# Mutating a nanobody against an alanine racemase N-terminal domain protein

The target is an alanine racemase N-terminal domain-containing protein from Gammaproteobacteria, possibly one domain of a longer chain. The site spans loops and neighboring parts of strands and helices.

Target sequence: MTDIALNESLGYSYAQARERLRSALEDAGRAKDAAKLLAVSKTKPAAMIRQAWQLGQREFGENYLQEALEKQTELADLDGIVWHFIGPLQSNKTRSVAEHFDWVHSVDRLKIAKRLSEQRPTHLAPLNICLQVNVSREESKAGVLPEEVVELAKQVATLPNLHLRGLMAIPAPAEVSTLSASH

Starting nanobody: QVQLQESGGGLVQAGGSLKLSCTASGLTSSIEYMGWFRQIARKKREFVASINLRTGHTNYLDSVKGRFIISRDDAKNTLYLQMNSLKPEDTAVYYCAAIDALGNNYGRNGYDYWGQGTQVTVSS

Backbone model:
């Protein structure tokens, strides 16, 4: 695929995503700025992020820490990028995330939040966090159970250098015949 | 829309004190974090102090700890920076900044709103 052909394909896909968001907000009767588009860029090269940035996108989500850090280095000349870490976060990775990201969506326990709080450099804005909720209730899945989220939020809200913004959830695939009454 | 207006800058001799003010106006009810930055010409803005308006937690640049005190008056929507034991190295333009709970984090250094700055000059 040539650079020209790749650029045109990304432009079309981005325009479609923006139009879908605009239409959904209009249908729901919400303001145009009530939601923002997060471009999930895991496994995509820095060149695609640069093209999206040229089209106006500023918020990018990454799942894999080392890949994300390498892309941040390649894109350091671009102003205004807001980096979201959306992948699973283990304790031994919290320092790098606290130092190099603007958002973390995958906080599901107090230990992780405390480490992020302690490791966030004081010269940076507070780290924006979302609490990940396990809406499927499967024990093997990430996230805090819905009935436990309020207590975790209260504890996290007292931590310095963090800014609790809301919740994140990844719904399980539903088996329609078995779940139709509950959802 | 939030608008920030700094005041209280000026010329002071080394060892002296100044108190900076930053008045916030507009839709301020969702402001959760405020801070002070400073800038010497042609250098990056340097963090000075911040306060979490919900918890009261404060952070300070190491070189100003014990000399500067950040505080607020919620009734007046005003942030303060009491600067004591001033040194010539503290000479800079001081900026007030704020983070909106509803903001999108596009602003400089992750702060959504910025004032226009007030000059502080410390003579030896």
């Amino acid at each position: 695929m040539t650079d020209i052909a790749l650029n045109e394909s990304l432009g079309y896909s981005y325009a479609q995503a923006r139009e879908r968001l605009r239409s959904a907000l209009e249908d729901a009767g919400r303001a145009k700025d009530a939601a923002k588009l997060l471009a999930v860029s895991k496994t995509k090269p820095a060149a695609m992020i640069r093209q999206a940035w040229q089209l106006g996108q500023r918020e990018f989500g990454e799942n894999y820490l080392q890949e994300a850090l390498e892309k941040q280095t390649e894109l350091a000349d671009l102003d205004g990028i807001v980096w979201h870490f959306i992948g699973p976060l283990q304790s031994n990775k919290t320092r790098s995330v606290a130092e190099h990201f603007d958002w973390v969506h995958s906080v599901d326990r107090l230990k992780i939040a405390k480490r992020l709080s302690e490791q966030r450099p004081t010269h940076l804005a507070p780290l924006n966090i979302c609490l990940q909720v396990n809406v499927s209730r499967e024990e093997s899945k990430a996230g805090v159970l819905p009935e436990e989220v309020v207590e975790l939020a209260k504890q996290v809200a007292t931590l310095p250098n963090l800014h609790l913004r809301g919740l994140m959830a990844i719904p399980a695939p539903a088996e329609v015949s078995t779940l139709s009454a509950s959802h | 829309q939030v608008q920030l207006q700094e005041s209280g800058g000026g010329l002071v001799q080394a060892g002296g004190s100044l108190k900076l003010s930053c008045t916030a106006s507009g839709l301020t009810s969702s402001i959760e974090y405020m801070g002070w930055f400073r800038q010497i010409a042609r250098k990056k803005r340097e963090f000075v102090a911040s306060i979490n308006l919900r918890t009261g937690h404060t952070n300070y640049l190491d070189s100003v700890k014990g000399r500067f005190i950040i505080s607020r008056d919620d009734a007046k929507n005003t942030l303060y920076l009491q600067m004591n034991s001033l040194k010539p190295e503290d000479t800079a333009v001081y900026y007030c900044a704020a983070i909106d709970a509803l903001g999108n984090n596009y602003g400089r250094n992750g702060y959504d709103y910025w004032g226009q700055g007030t000059q502080v000059t410390v003579s030896s």

All structures and effects on binding here are computed estimates, untested by experiment. Numbering runs sequentially along each chain, not by an antibody scheme. Mutations are always in the binder, and each variant is built on and compared with the reference, the best design so far.

## Tyr33 to Trp, His57 to Trp, Ala101 to Trp and Asn109 to Leu

These positions span all three binding loops, CDR1 to CDR3. The starting design has no reliable pose, so their contacts are unknown. Do the mutations cost any predicted binding?

Yes, some is lost. The pose stays uncertain, and no single mutation can be blamed.

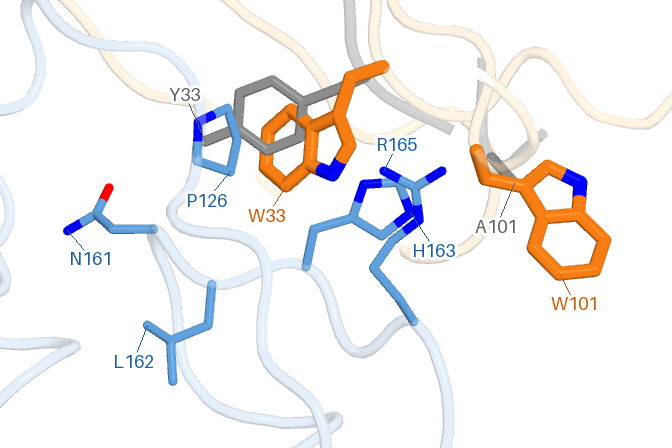
Tyr33 to Trp and Ala101 to Trp near target Pro126, Leu162 and His163, with old side chains gray, new ones orange and target residues blue. These views use one predicted model apiece and draw its polar contacts as dashes; a bond that most other predictions lack is treated as absent in the text.

## Tyr111 to Met

Tyr111, in CDR3, also has no assignable contacts. What does a flexible methionine do to predicted affinity?

It lowers it. The binder still cannot be placed reliably, leaving the cause unclear.

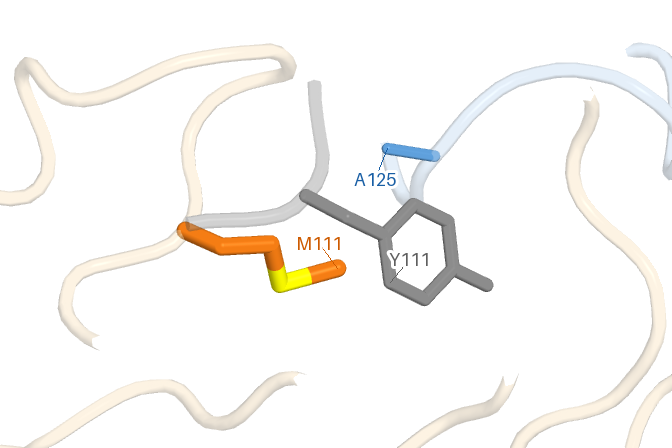
Tyr111 to Met, with target Ala125.

## Leu102 to Tyr

Leu102 is another CDR3 residue without known partners. Is tyrosine here affinity-enhancing, affinity-reducing or neutral?

Affinity-enhancing, by prediction, and this variant becomes the reference. A pose emerges in which Tyr102 grazes target Arg165. So light a contact hardly explains the gain; the ring may help organize the loop.

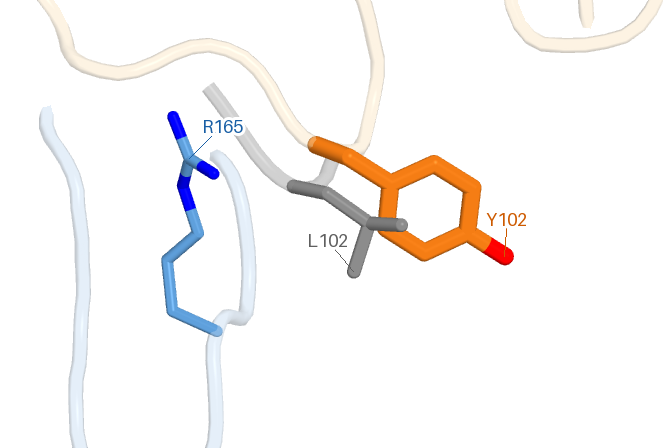
Leu102 to Tyr, with target Arg165.

## Tyr33 to Leu

Tyr33, in CDR1, rests against target Pro126 and hydrogen-bonds to the backbone of target Leu162. Does leucine give a binder at least as good as the reference?

No, it is predicted to fall far short, and the pose becomes uncertain. Leucine offers neither a flat ring to lay against proline nor a hydroxyl to reach the backbone, which probably explains the loss.

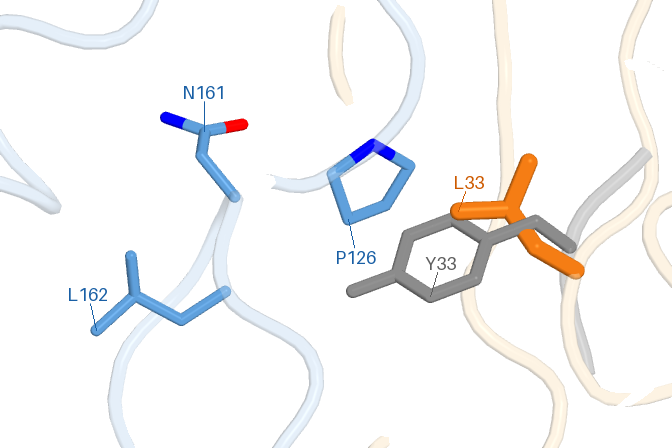
Tyr33 to Leu, with target Pro126, Asn161 and Leu162.

## Ala101 to Arg

Ala101, in CDR3, lightly brushes target His163 and Arg165. Is the arginine variant a weaker or stronger partner?

Apparently neither, in the model, so alanine stays. Arg101 hydrogen-bonds to target Arg165 through its own backbone, suggesting that the long side chain adds little.

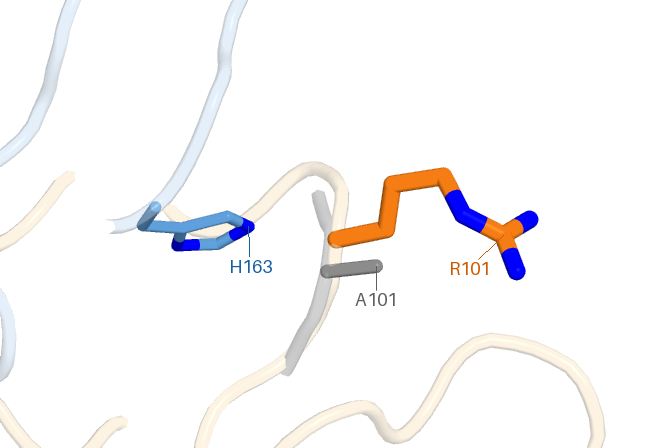
Ala101 to Arg, with target His163.

## Ala101 to Leu

The same alanine, at the edge of target His163 and Arg165, now becomes leucine. Does that cost binding?

Yes, predicted binding drops and the pose is no longer reliable. Since arginine is tolerated, size alone is an unlikely cause. A branched, nonpolar side chain may suit these polar surroundings less well.

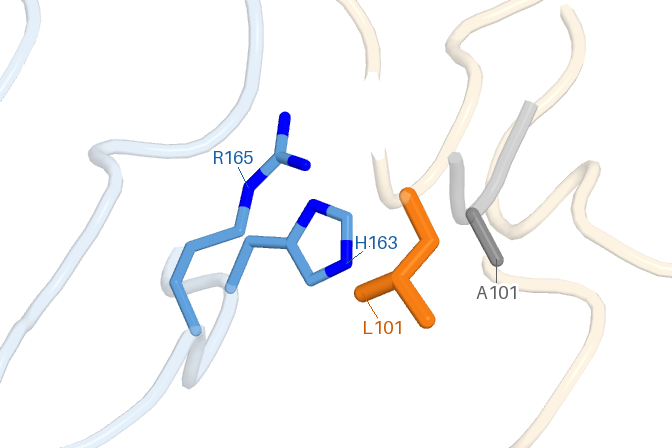
Ala101 to Leu, with target His163 and Arg165.

## Tyr106 to Asp

Tyr106, in CDR3, lies across target Arg58, Glu59 and Val82. What does aspartate do to affinity?

It lowers the computed affinity and leaves the pose in doubt. Losing the ring's broad surface is a likely cause, and the new negative charge may also repel target Glu59.

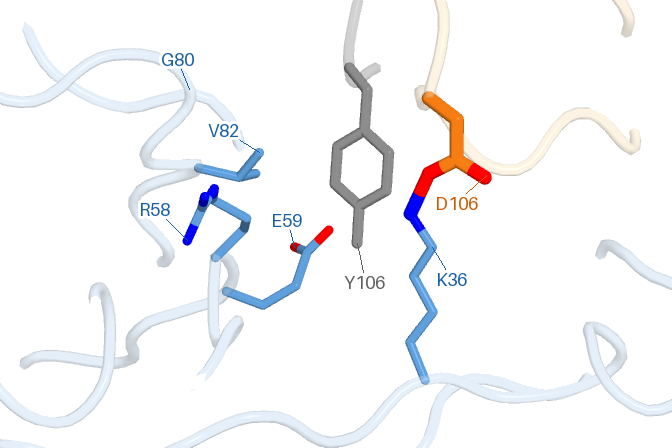
Tyr106 to Asp, with target Lys36, Arg58, Glu59 and Val82.

## Asn109 to Lys

Asn109, in CDR3, only skims target Ala125. Does lysine enhance affinity, reduce it or leave it alone?

It reduces predicted affinity, and no dependable pose remains. The marginal original contact does not explain why.

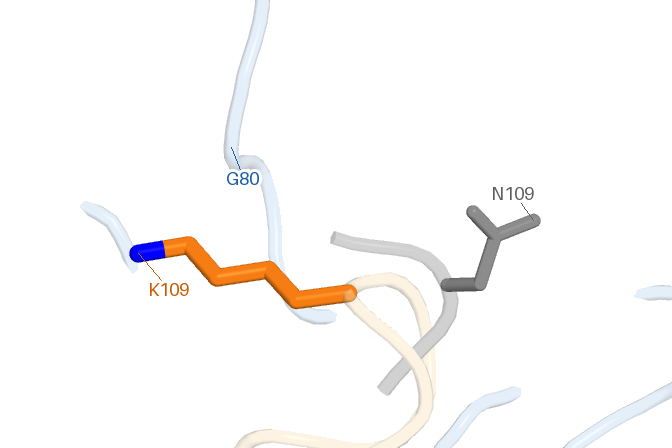
Asn109 to Lys, with target Gly80.

## Tyr33 to Asp, Gly103 to Tyr, Tyr106 to Glu and Gly110 to Ser

Tyr33 meets target Pro126 and Leu162, while Tyr106 covers target Arg58, Glu59 and Val82. In CDR3, the backbone of Gly103 bonds to target Arg165, and Gly110 grazes target Ala125. Does this variant at least match the reference?

No, it falls far short in the prediction, with no trustworthy pose. Replacing both tyrosines with acids plausibly hurts, given the single mutations there, but the glycine changes may contribute too.

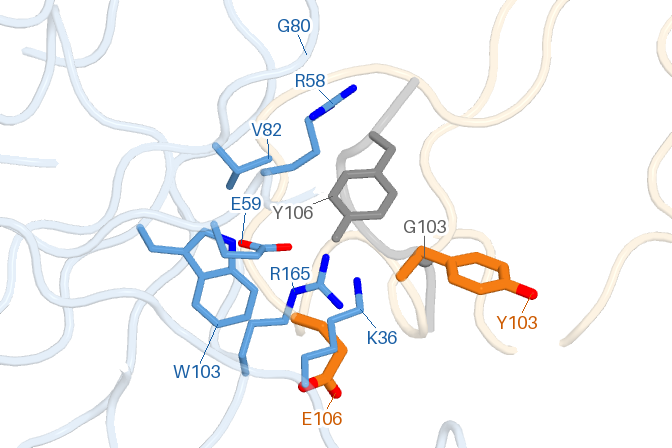
Tyr106 to Glu and Gly103 to Tyr, laid onto the reference pose, with target Glu59, Val82 and Arg165.

## Asn52 to Lys

Asn52, in CDR2, makes no consistent contact with the target. Does lysine make a weaker or stronger partner?

Much stronger, the model suggests, and this becomes the reference. Lys52 lies against target Leu159 and hydrogen-bonds to the backbone of target Ala157, Leu159 and Leu162. A helix ends here, and lysine's long reach and positive tip probably suit its exposed carbonyl oxygens.

Binder Tyr33 also gains a bond to the backbone of target Asn161 and packing against target Leu162. Binder Glu32 trades its hydrogen bond to target His163 for packing.

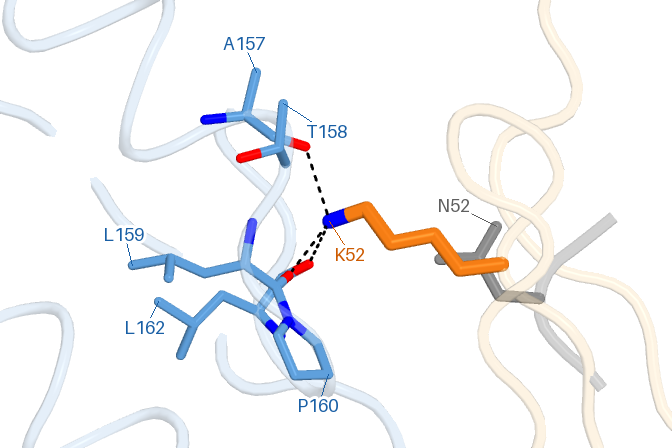
Asn52 to Lys, with target Ala157, Leu159 and Leu162.

## Ile99 to Tyr

Ile99, in CDR3, nestles against target Pro126. Does tyrosine cost any binding?

Yes, a great deal of predicted binding is lost, along with a reliable pose. The larger ring probably cannot fit where isoleucine sits.

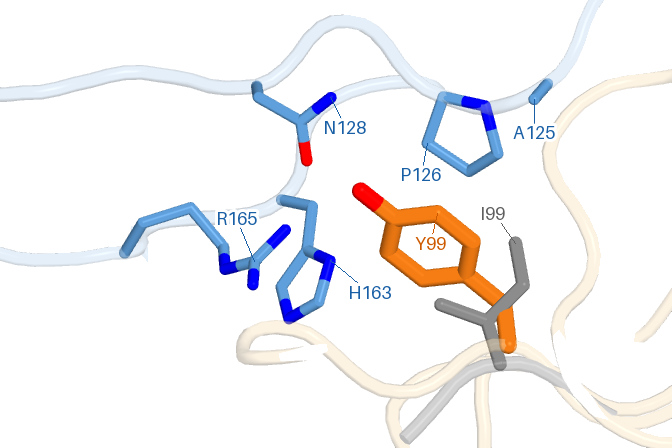
Ile99 to Tyr, laid onto the reference pose, with target Pro126, Asn128 and His163.

## Arg54 to Leu, Asp100 to Ala, Tyr106 to Trp and Asn109 to Asp

Arg54, in CDR2, leans on target Ala157. In CDR3, Asp100 grazes target His163 and Asn109 grazes target Ala125. Tyr106 contacts target Lys36, Arg58, Glu59 and Val82, with a hydrogen bond to Glu59. What do these mutations do to affinity?

They raise predicted affinity, and all four enter the reference. Leu54 covers target Ala157 and Thr158, while Ala100 and Asp109 make only light contacts. Trp106 lies against target Lys36, Glu59, His84 and Trp103, and its backbone bonds to target Trp103 and Asn128.

Binder Arg108 gains a salt bridge to target Asp102 and a bond to the backbone of target His100. Binder Ala101 switches its backbone bond from target Arg165 to His163. Hydrogen bonds from binder Lys52 to target Leu162 and from binder Asn105 to target Asn128 disappear. The larger ring may help seat CDR3, but no mutation can take sole credit.

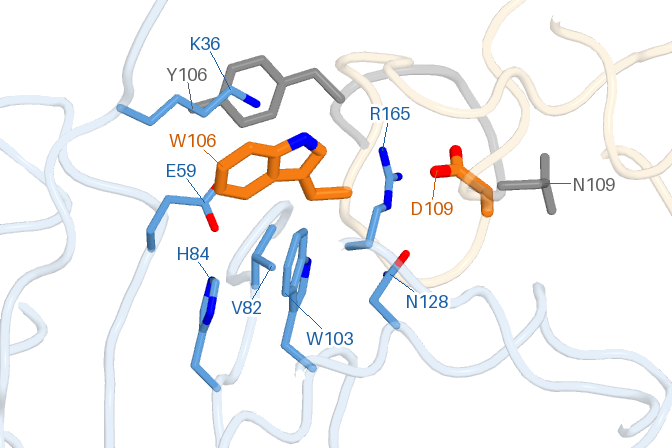
Tyr106 to Trp and Asn109 to Asp, with the old binder laid onto the new pose, near target Lys36, Glu59, His84 and Trp103.

## Gly110 to Tyr

Gly110 makes only glancing contact with target Ala125. Is tyrosine affinity-enhancing, affinity-reducing or neutral?

Strongly affinity-reducing, as modeled. Tyr110 still only skims that alanine. Binder Arg108 gains packing against target Asp102, but binder Ala101 loses its backbone bond to target His163, suggesting that the added bulk distorts CDR3.

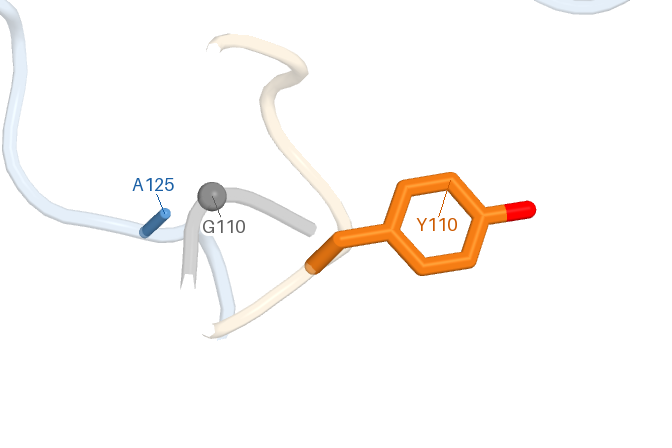
Gly110 to Tyr, with target Ala125.

## Asn59 to Gln, Gly103 to Asn, Trp106 to Leu and Gly107 to Thr

Asn59, in CDR2, touches target Thr122 and bonds to target Asn161. Gly103 bonds through its backbone to target Arg165, Trp106 fills the patch around target His84 and Trp103, and Gly107 brushes target Val82, Asp102 and Ala125. Is this variant at least the reference's equal?

No, its predicted binding is far weaker. Gln59 keeps the old contacts, but Asn103, Leu106 and Thr107 merely graze the target. Binder Arg108 loses its hold on target His100, Asp102 and Leu124, although framework Phe47 gains contact with target Thr122. The damage appears centered on CDR3, but cannot be assigned to one mutation.

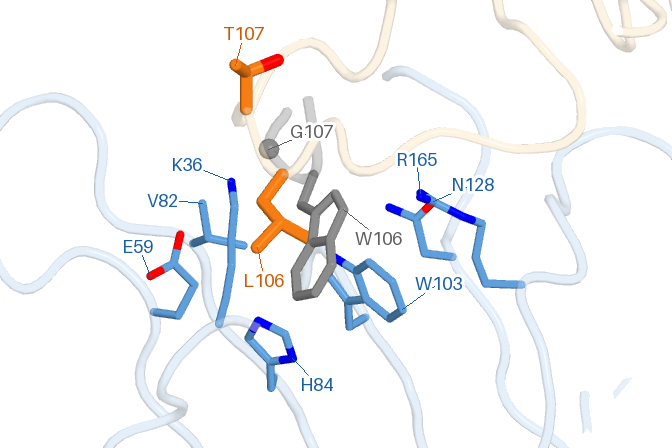
Trp106 to Leu and Gly107 to Thr, with target Val82, His84 and Trp103.

## Leu54 to Trp

Leu54 sits against target Ala157 and Thr158. Does tryptophan make a weaker or stronger partner?

Weaker, the model indicates. Trp54 keeps target Thr158 but loses Ala157, perhaps because the rigid ring follows the helix end less closely.

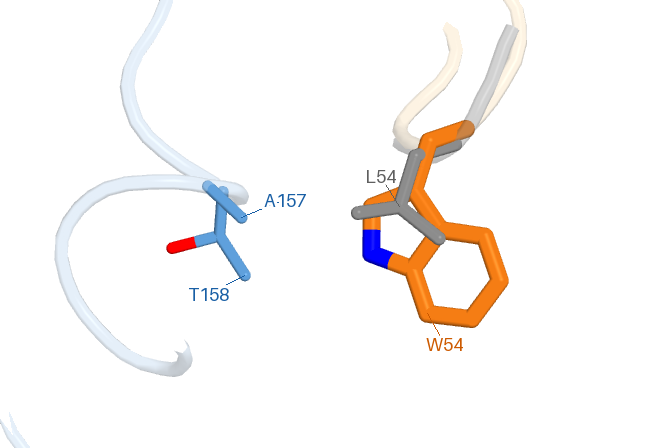
Leu54 to Trp, with target Ala157 and Thr158.

## Tyr33 to Leu in the current reference

Tyr33 now rests on target Pro126 and Leu162 and bonds to the backbone of target Asn161 and Leu162. Does leucine cost binding in this setting?

Yes, predicted binding falls. Leu33 just brushes the proline and loses the hydrogen bonds. Binder Lys52 regains its bond to target Leu162 but stops packing against target Leu159. Tyrosine's ring and hydroxyl again appear to matter.

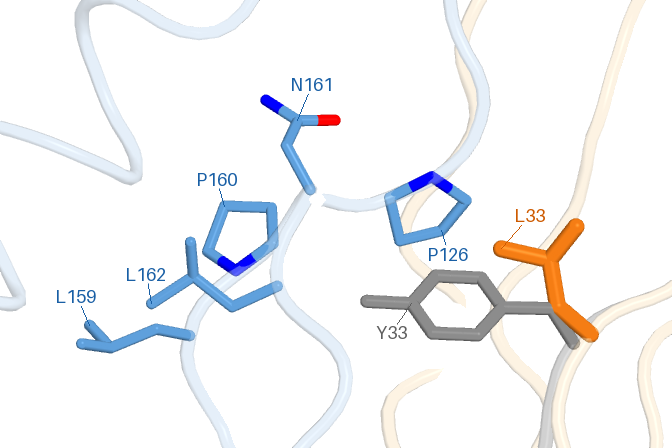
Tyr33 to Leu, with target Pro126, Asn161 and Leu162.

## Ala101 to Ser

Ala101 bonds through its backbone to target His163. What does serine do to affinity?

Nothing meaningful; predicted affinity holds steady, and alanine stays. Ser101 keeps the bond, consistent with a contact made by the main chain.

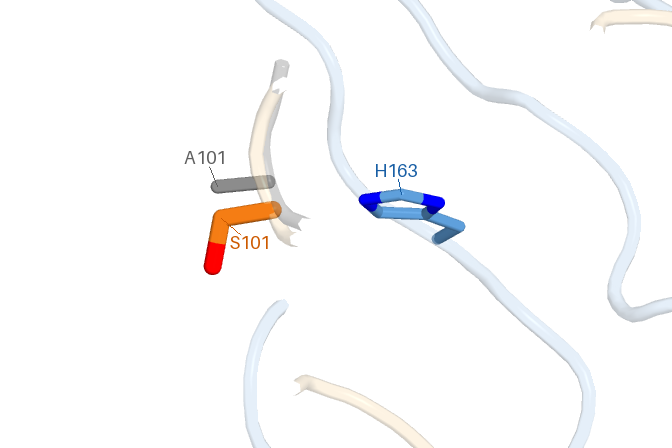
Ala101 to Ser, with target His163.

## Gly110 to Met

Gly110 lies within grazing distance of target Ala125. Does methionine enhance affinity, reduce it or prove neutral?

It sharply reduces predicted affinity. Met110 gains no real contact, and binder Ala101 again loses its bond to target His163. With both rigid and flexible replacements faring poorly, the loop probably needs glycine's small size or backbone freedom.

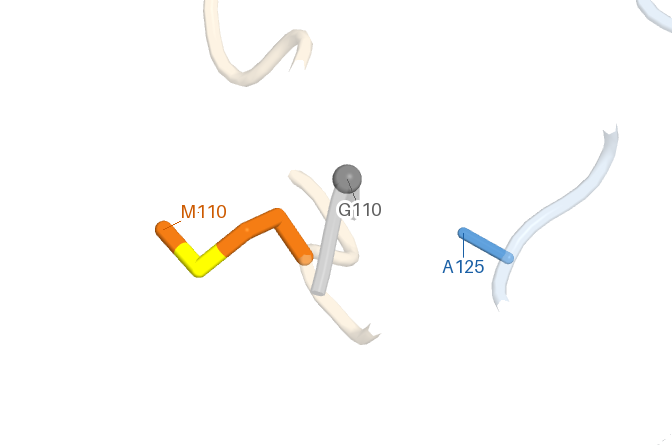
Gly110 to Met, with target Ala125.

## What the predictions favor for this target

The best design carries Asn52 to Lys, Arg54 to Leu, Asp100 to Ala, Leu102 to Tyr, Tyr106 to Trp and Asn109 to Asp. It has a confidently modeled interface and is predicted to bind far better than the start.

Final nanobody: QVQLQESGGGLVQAGGSLKLSCTASGLTSSIEYMGWFRQIARKKREFVASIKLLTGHTNYLDSVKGRFIISRDDAKNTLYLQMNSLKPEDTAVYYCAAIAAYGNNWGRDGYDYWGQGTQVTVSS

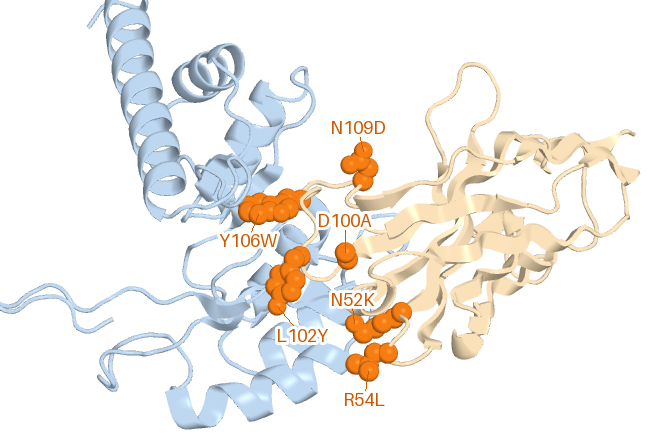
The final complex, with the target pale blue, the binder pale orange and side chains that differ from the start as orange spheres.

Along target Ala157 to Leu162, the predictions favor side chains that reach the backbone: lysine at binder position 52 and tyrosine at 33. Leucine at binder 54 suits the helix end, while binder Tyr33 and the compact Ile99 share target Pro126.

Elsewhere in CDR3, they favor tyrosine at 102 and a large aromatic at 106, facing target Lys36, Glu59, His84 and Trp103. Binder Arg108 supplies a salt bridge to target Asp102, though it is never mutated and sits near the like charge of target Arg120. Binder positions 101 and 103 contribute backbone bonds, with alanine, serine or arginine tolerated at 101.

The predictions argue against leucine at binder positions 33 and 101, tryptophan at 54, tyrosine at 99, aspartate at 106, lysine at 109, methionine at 111, and bulky replacements for Gly110.